# Side-chain replacements in a minibinder against a cupin domain

The target is a cupin domain-containing protein from unclassified Caldilineaceae: MTEFPCASSKPGLDSGRKKQRTTLHKNHERRKPTMADGMRYIFKVSDVPLIQSPDGTMQDSVMITEDTCGSDQYTAGLFWVRPGTHGHSDVHPGQDEVYYIISGRGILHLEGVEHRMEAGDVVFVPKGHEHSVSNDGDEVLSLFWAIGEGWSKLPEIRDELSTWPEIPADQHW

The starting design is an 82-residue minibinder: SVTFSEEEFEAIRRHLRRAARRGRVATLPEEDPAAAAERSVEARVKGLRFLYDEQRASEPGSPPHAYYERLFLKKLAELRSL

Structure prediction before any mutation:
């Protein structure tokens, strides 16, 4: 089971200005503030990469970041979980998270206690607490997630999601 | 690929019980403290075992196998650090 959008796999903002990076990072186009040139305030899934867990059970789009809209206080996006998925547990030691359940139903496992979630619910996941999400229903669980921290300050979530392949938009469920 | 014995799972459980007695394992505030601590310890052991079992059931060299192996090793290190 992989859970997250609020758990281990939660993306954050990635506009970490590499003030300390040297010009020897020929990787480098520094990230331009192209957000300022074409800055977006309203996002569609098609505006950002769609990624899928390596086991094919979850999809995510990280939408509100320093790079997409200049947010340095929130990271947020959308997350989808297939029927029959049992998410793995995670802990965010420094960040609270919220979900809004858009459609479907599932289970929040919080420190070993099960809490059912359904469309229309707002969910709070406190920092420092072990949690996971599962979908024991028969439709895709879809939710909005937000973490109260900028993407650039969420390296563990960012590193994990970097291992998730990007997939074409027509493979979105 | 990772192997992990039942004795090693028991060692993690014992470690987490010690960590819980030192207040290093988070629990929900509205529960009997001793029961809450044990539930939180067992949830973490079960979570680690889930990752192990998924890694063992996955085809070696496949993306799911690498995924669950990475998650297992990360979770194990996190639990040991408590």
């Amino acid at each position: 089971m992989t859970e997250f959008p609020c758990a281990s796999s939660k993306p954050g903002l990635d506009s970490g200005r590499k003030k300390q990076r040297t010009t020897l990072h020929k990787n480098h186009e520094r990230r331009k503030p192209t957000m300022a040139d074409g800055m977006r305030y309203i996002f569609k899934v098609s505006d950002v990469p769609l990624i899928q867990s390596p086991d094919g059970t979850m999809q995510d789009s990280v939408m509100i970041t320093e790079d997409t809209c200049g947010s340095d206080q929130y990271t947020a996006g959308l997350f989808w979980v297939r029927p029959g998925t049992h998410g793995h547990s995670d802990v965010h030691p420094g960040q609270d998270e919220v979900y809004y359940i858009i459609s479907g139903r599932g289970i929040l496992h919080l420190e070993g206690v099960e809490h059912r979630m359904e469309a229309g619910d707002v969910v709070f996941v406190p920092k420092g607490h072990e949690h996971s999400v599962s979908n024991d229903g028969d439709e895709v669980l879809s939710l909005f997630w937000a973490i109260g921290e900028g993407w650039s300050k969420l390296p563990e979530i960012r590193d994990e999601l970097s291992t998730w392949p990007e997939i074409p938009a027509d493979q979105h469920w | 690929s990772v192997t992990f014995s039942e004795e090693e799972f028991e060692a993690i459980r014992r470690h987490l019980r010690r960590a819980a007695r030192r207040g290093r394992v988070a629990t929900l505030p509205e529960e009997d403290p001793a029961a809450a601590a044990e539930r939180s310890v067992e949830a973490r052991v079960k979570g680690l075992r889930f990752l192990y079992d998924e890694q063992r059931a996955s085809e070696p060299g496949s993306p799911p196998h690498a995924y669950y192996e990475r998650l297992f090793l990360k979770k194990l290190a996190e639990l040991r650090s408590l």

The site consists largely of target loops. At one end, a binder loop (residues 26–28) and helix 2 meet target Leu110 to Val113, His129 and Glu130. In the middle, binder Phe50 rests against target His86 and His88. At the other end, helix 3 reaches target Pro54, Asp55, Glu160, Thr163 and Trp164.

All structures and binding effects described here are computed, and none has been measured in a laboratory. Each mutant is made from the best design so far, called the incumbent, and compared with it.

## 1. Thr27→Ser and Tyr67→Trp

Binder Thr27, in the loop, makes a backbone hydrogen bond to target His129, while Tyr67 on helix 3 lies against target Pro54, Asp55 and Trp164. The predicted verdict on the two replacements is greatly reduced binding.

The mutant has no reliable bound arrangement from which to read new contacts. Serine may loosen the loop, or the larger indole may fit poorly, but this pair cannot separate those effects.

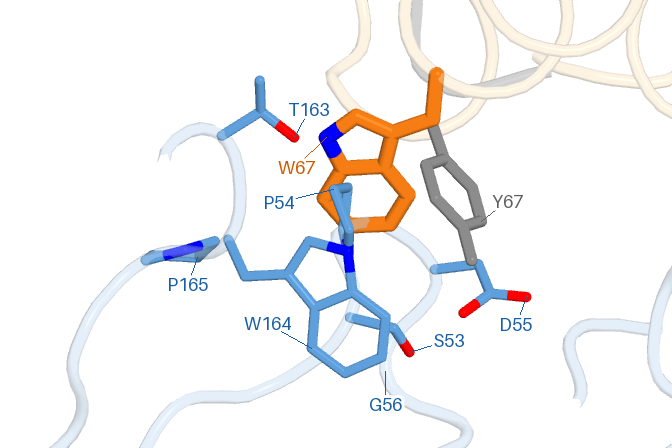
Tyr67→Trp overlaid on the earlier pose near target Pro54, Asp55 and Trp164, with the old side chain gray, the new one orange and target residues blue. Here and below, any dashes link polar atoms that lie close in one sampled model; the description keeps to bonds found in a majority of the models.

## 2. Gln55→Met and Lys74→Gly

Binder Gln55 on helix 2 has no persistent partner, and Lys74 on helix 3 only grazes target Glu156. With both replaced, predicted binding moves sharply downward.

The binder can no longer be placed with confidence, which the sparse original contacts do not explain. Glycine may destabilize helix 3, although an effect of the methionine cannot be excluded.

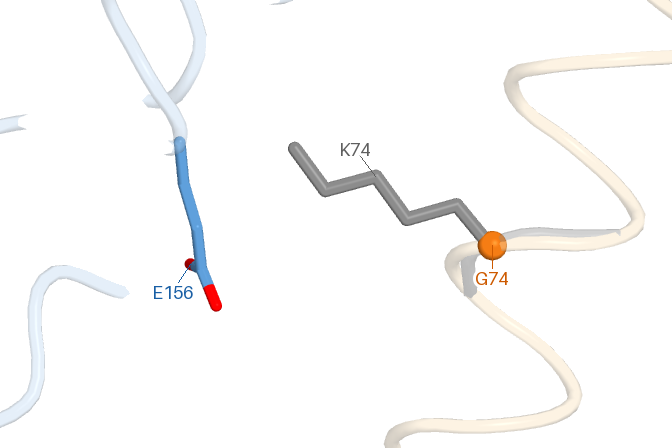
Lys74→Gly overlaid on the earlier pose, beside target Glu156.

## 3. Tyr67→Trp

This mutant changes only binder Tyr67, the ring lying against target Pro54, Asp55 and Trp164. Its computed binding is far worse than that of the incumbent.

No dependable complex emerges. Tryptophan alone is therefore enough to account for the first mutant's loss, leaving the effect of Ser27 unknown. Aromatic character seems insufficient here, and the size or hydroxyl of tyrosine probably matters.

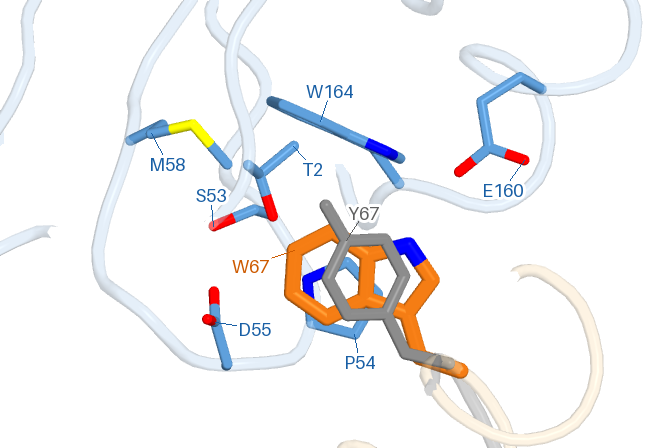
Tyr67→Trp overlaid on the earlier pose, among target Pro54, Asp55, Glu160 and Trp164.

## 4. Ala26→Asn and Arg44→Asp

Binder Ala26, in the loop, touches target His129. Arg44 on helix 2 forms a salt bridge with target Glu111 and leans on Glu130. Relative to the incumbent, the replacements make the modelled interaction much weaker.

The new contacts are uncertain. Aspartate would put a negative charge between target carboxylates, so repulsion is a plausible cause, though Asn26 may contribute.

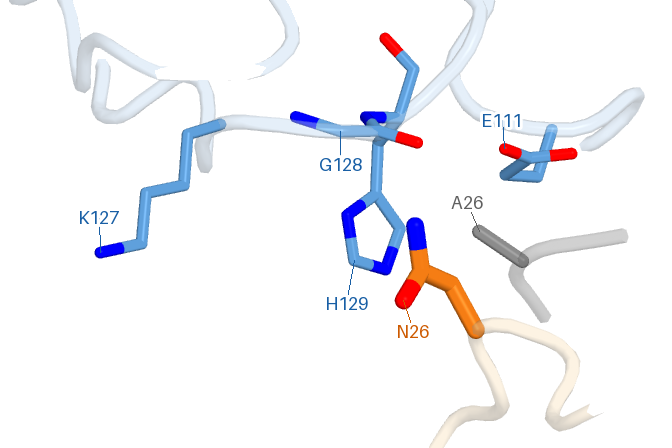
Ala26→Asn overlaid on the earlier pose, near target Gly128 and His129.

## 5. Arg44→Leu and Tyr67→Val

Aliphatic residues replace binder Arg44, the partner of target Glu111, and binder Tyr67, the neighbour of target Pro54, Asp55 and Trp164. This mutant is predicted to be a far weaker hit than the incumbent, which remains the starting design.

Its position on the target is unresolved. Leucine cannot form the salt bridge and valine lacks the ring's reach, so both ends of the interface may suffer.

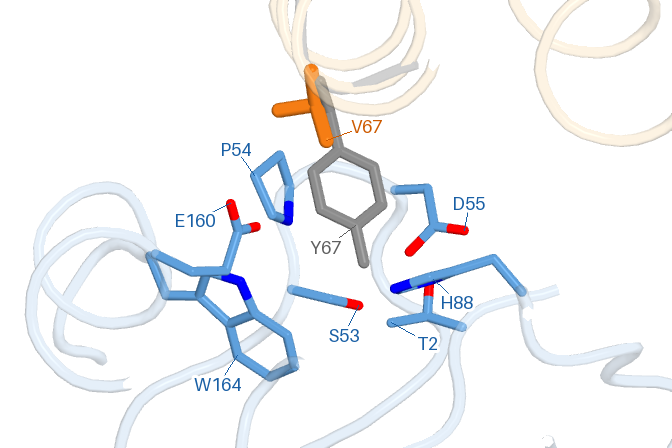
Tyr67→Val overlaid on the earlier pose, near target Pro54, Asp55, His88 and Trp164.

## 6. Leu51→Asn

Binder Leu51 on helix 2 sits against target His88. The computed verdict on asparagine is greatly improved binding, and this mutant becomes the incumbent.

Asn51 only brushes His88, but binder Tyr67 now hydrogen-bonds to that histidine. Withdrawing a hydrophobic side chain may let the imidazole take a polar partner. The gain comes even though binder Glu78 now lies close to the like-charged target Glu130.

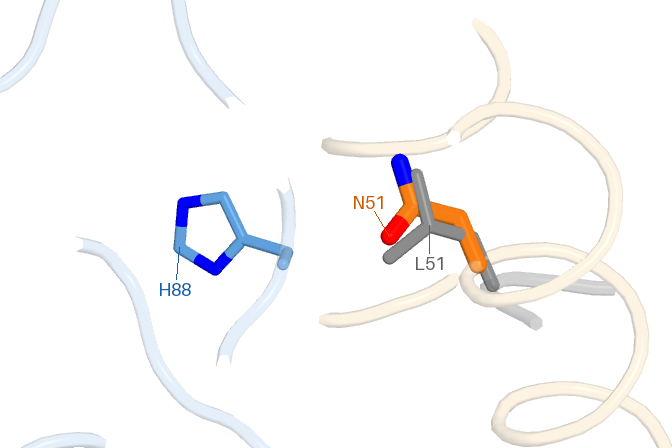
Leu51→Asn beside target His88.

## 7. Arg44→His and Glu78→Asp

Binder Arg44 pairs with target Glu111, while Glu78 on helix 3 lies near target Glu130. After both replacements, the direction of predicted binding is steeply downward.

His44 touches and hydrogen-bonds to Glu130, but the Glu111 bridge is gone, and Asp78 meets another like charge in target Glu156. Binder Thr27 and Tyr67 lose their hydrogen bonds to target His129 and His88. A new salt bridge from binder Lys74 to Glu156 apparently cannot compensate. Histidine is probably too short and too weakly charged to stand in for arginine, although its effect is not isolated.

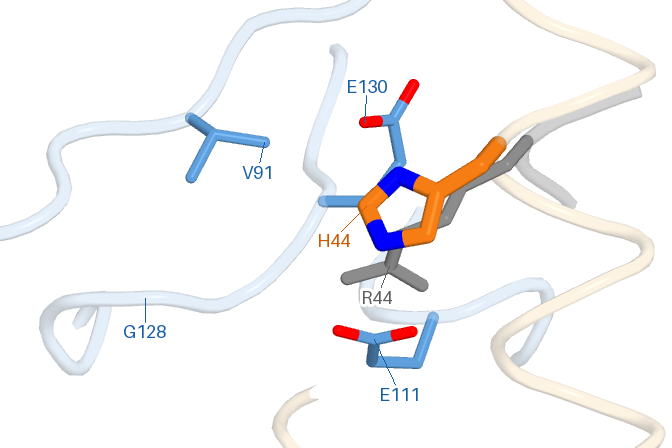
Arg44→His among target Val91, Glu111, Gly128 and Glu130.

## 8. Ala26→Lys and Leu71→Gln

Binder Ala26 contacts target His129, and Leu71 on helix 3 contacts target His88. Expected binding after these replacements is far worse than that of the incumbent.

The binder shifts on the target. Lys26 lies along target Gly128 and His129, while Gln71 leaves His88 and only skims Glu160. Binder Thr27 loses its backbone bond, and binder Arg70 its salt bridge to Glu160. Either added bulk in the loop or lost hydrophobic packing could drive the movement.

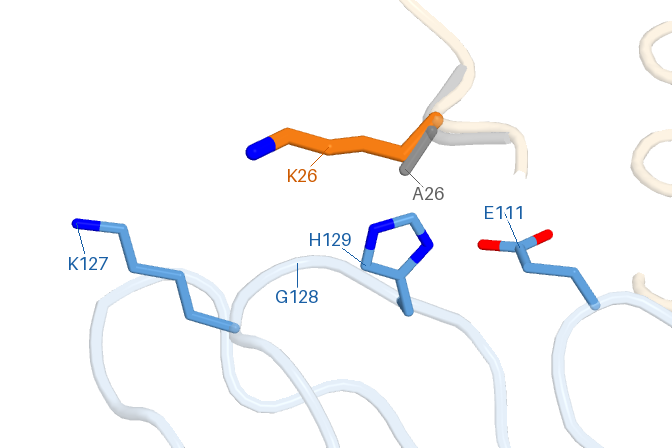
Ala26→Lys near target Glu111, Lys127, Gly128 and His129.

## 9. Arg44→Leu and Glu54→Pro

Both replacements fall on binder helix 2, where Arg44 bridges to target Glu111 and Glu54 touches target Ser9. Relative to the incumbent, they make the predicted interaction much weaker.

No trustworthy binding geometry is found. Leucine removes the complementary charge, and proline, lacking a backbone amide hydrogen, tends to break helices. Either could be responsible.

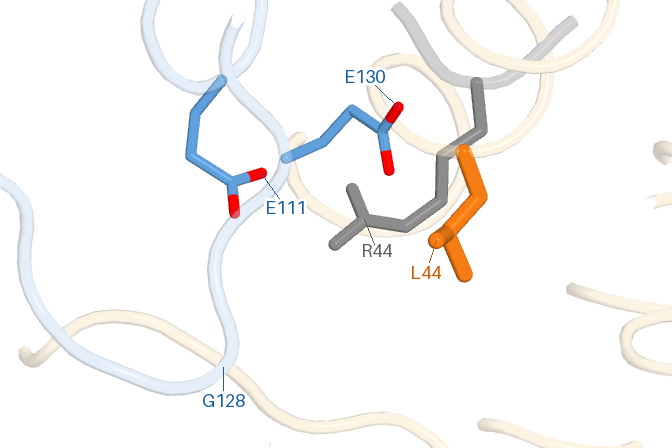
Arg44→Leu beside target Glu111, Gly128 and Glu130.

## 10. Asn51→Thr and Pro63→Leu

Binder Asn51 lightly touches target His88, and Pro63 on helix 3 makes similarly faint contact with target Pro54. The mutant is computed to be a far weaker hit than the incumbent.

Its placement is uncertain, and such marginal contacts offer little explanation. Proline may help define the start of helix 3, or β-branched threonine may suit helix 2 poorly.

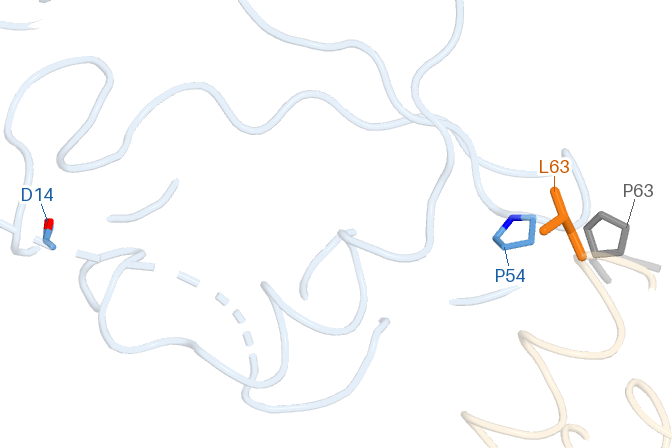
Pro63→Leu with target Asp14 and Pro54.

## 11. Tyr67→Val and Lys75→Leu

On binder helix 3, Tyr67 covers target Ser53 to Asp55 and hydrogen-bonds to His88, while Lys75 forms a salt bridge with target Glu130. The predicted verdict is greatly reduced binding.

The mutant settles into no convincing complex. Neither new side chain can make those polar interactions, which probably leaves helix 3 poorly anchored, though the share of each is unknown.

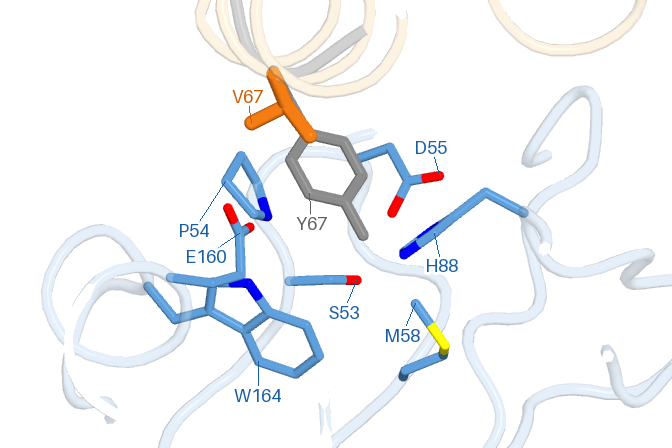
Tyr67→Val overlaid on the earlier pose, among target Ser53, Pro54, Asp55 and His88.

## 12. Arg70→Asn and Glu78→Tyr

Binder Arg70 on helix 3 forms a salt bridge with target Glu160 and a hydrogen bond with Thr163. Binder Glu78 lies near target Glu130. Predicted binding moves upward, and both replacements join Asn51 in the new incumbent.

Asn70 makes no lasting contact, whereas Tyr78 rests on target Val91. Binder Tyr67 gives up target Ser53, Asp55 and His88 and hydrogen-bonds to Glu160 and Trp164. The gain may come from exchanging repulsion for packing at position 78, from freeing Glu160 for Tyr67, or from both.

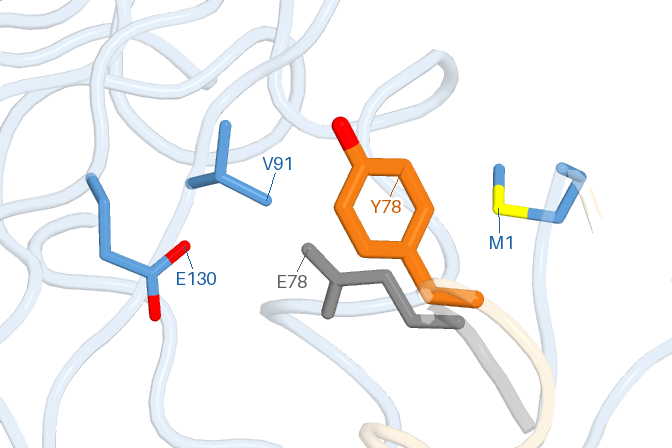
Glu78→Tyr near target Val91 and Glu130.

## 13. Tyr78→Trp

Binder Tyr78 lies against target Val91. With tryptophan in its place, modelled binding is worse than that of the incumbent.

Despite its size, Trp78 makes only glancing contact with Val91, and binder Thr27 loses its bond to target His129. The indole probably fits this small hydrophobic patch less well than the phenol ring.

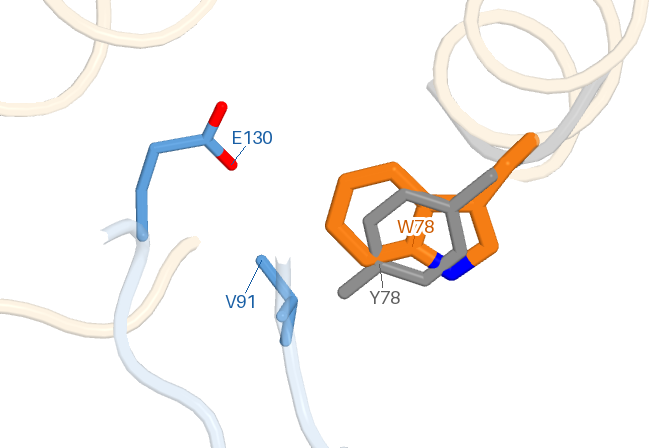
Tyr78→Trp beside target Val91 and Glu130.

## 14. Gly47→Ala

Binder Gly47 on helix 2 just reaches target Ser89. Relative to the incumbent, alanine makes the predicted interaction neither appreciably stronger nor weaker, and it is not carried forward.

Ala47 grazes target Ser89 and Glu130. Binder Leu28 gains contact with target His129, while binder Lys75 loses a hydrogen bond to Ser89. There seems to be room for a methyl group, with gains and losses roughly cancelling.

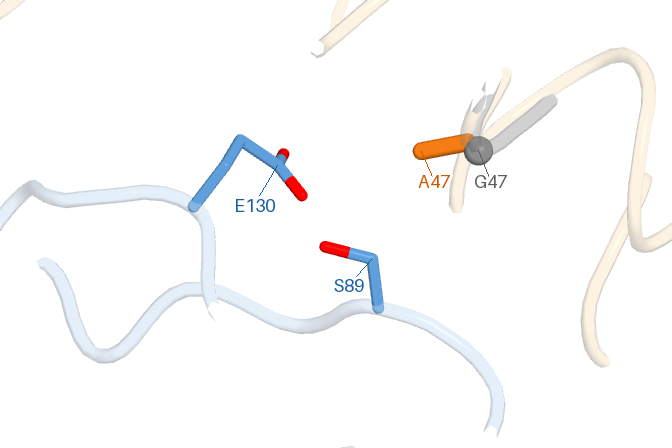
Gly47→Ala near target Ser89 and Glu130.

## 15. Lys75→Asn

Binder Lys75 lies along target Ser89, hydrogen-bonds to it and pairs with Glu130. The asparagine mutant is predicted to be a far weaker hit than the incumbent.

Asn75 retains only a faint touch on Ser89. Binder Tyr78 gains contact with target Pro93, but binder Thr27 and Tyr67 lose their bonds to target His129 and Trp164. The length and charge of lysine appear to help seat the whole binder.

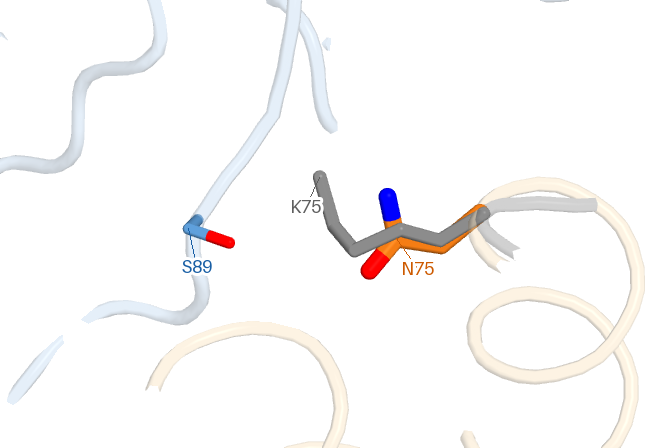
Lys75→Asn beside target Ser89, with the earlier binder overlaid on the new pose.

## 16. Arg44→Lys

Binder Arg44 bridges to target Glu111, hydrogen-bonds to the Gly128 backbone and leans on Glu130. With lysine, computed binding moves downward.

Lys44 forms its salt bridge with Glu130 instead. Binder Thr27 loses its backbone bond, and binder Leu28 trades target Val113 for His129. Charge alone thus seems insufficient, probably because the broad guanidinium group can engage Glu111 and Gly128 together.

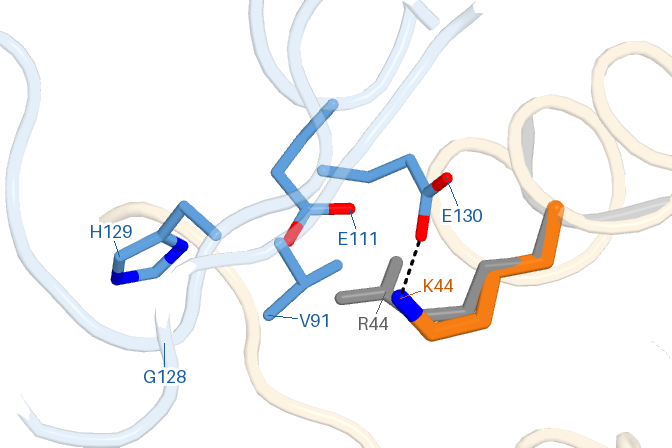
Arg44→Lys among target Glu111, Gly128, His129 and Glu130.

## The resulting design

The best design carries Leu51→Asn, Arg70→Asn and Glu78→Tyr. Its interface is confidently modelled, and its predicted binding is far better than that of the starting design.

Its sequence is: SVTFSEEEFEAIRRHLRRAARRGRVATLPEEDPAAAAERSVEARVKGLRFNYDEQRASEPGSPPHAYYENLFLKKLAYLRSL

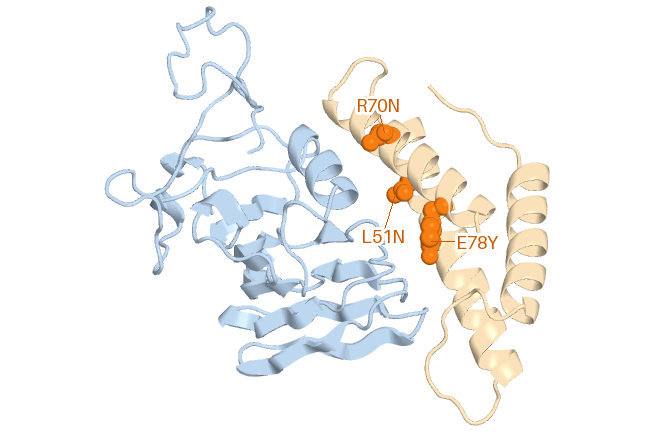
The whole final complex, with the target pale blue, the binder pale orange and the side chains that differ from the start as orange spheres.

## What the target asks of a binder

The predictions favor long, positively charged side chains facing the target's glutamates: binder Arg44 for Glu111, and Lys75 for Glu130 and nearby Ser89. They also favor a binder loop that holds Leu28 against target Leu110 to Val113 and keeps the backbone bond between Thr27 and target His129. Loss of that bond repeatedly accompanies weaker predicted binding, even after distant replacements.

Tyrosine is the preferred residue among those tried at binder position 67, where it combines packing with hydrogen bonds to target Glu160 and Trp164, and at position 78, over target Val91. Around target His88, the favored arrangement retains hydrophobic Phe50 and Leu71 on the binder but places polar asparagine at 51. The best design does without a salt bridge at binder position 70, and position 47 tolerates alanine. Binder Arg39, Ser40 and Ala43 against target Glu111, and binder Pro64 and Tyr68 against target Asp55, also line the interface but remain untested, as do Leu28 and Phe50.

The predictions argue against tryptophan at binder positions 67 and 78, lysine at 44 and a short neutral residue at 75. On the less certain evidence of paired replacements, they also discourage acidic or neutral residues at 44, valine at 67, an acid at 78, and new glycine or proline within the binding helices.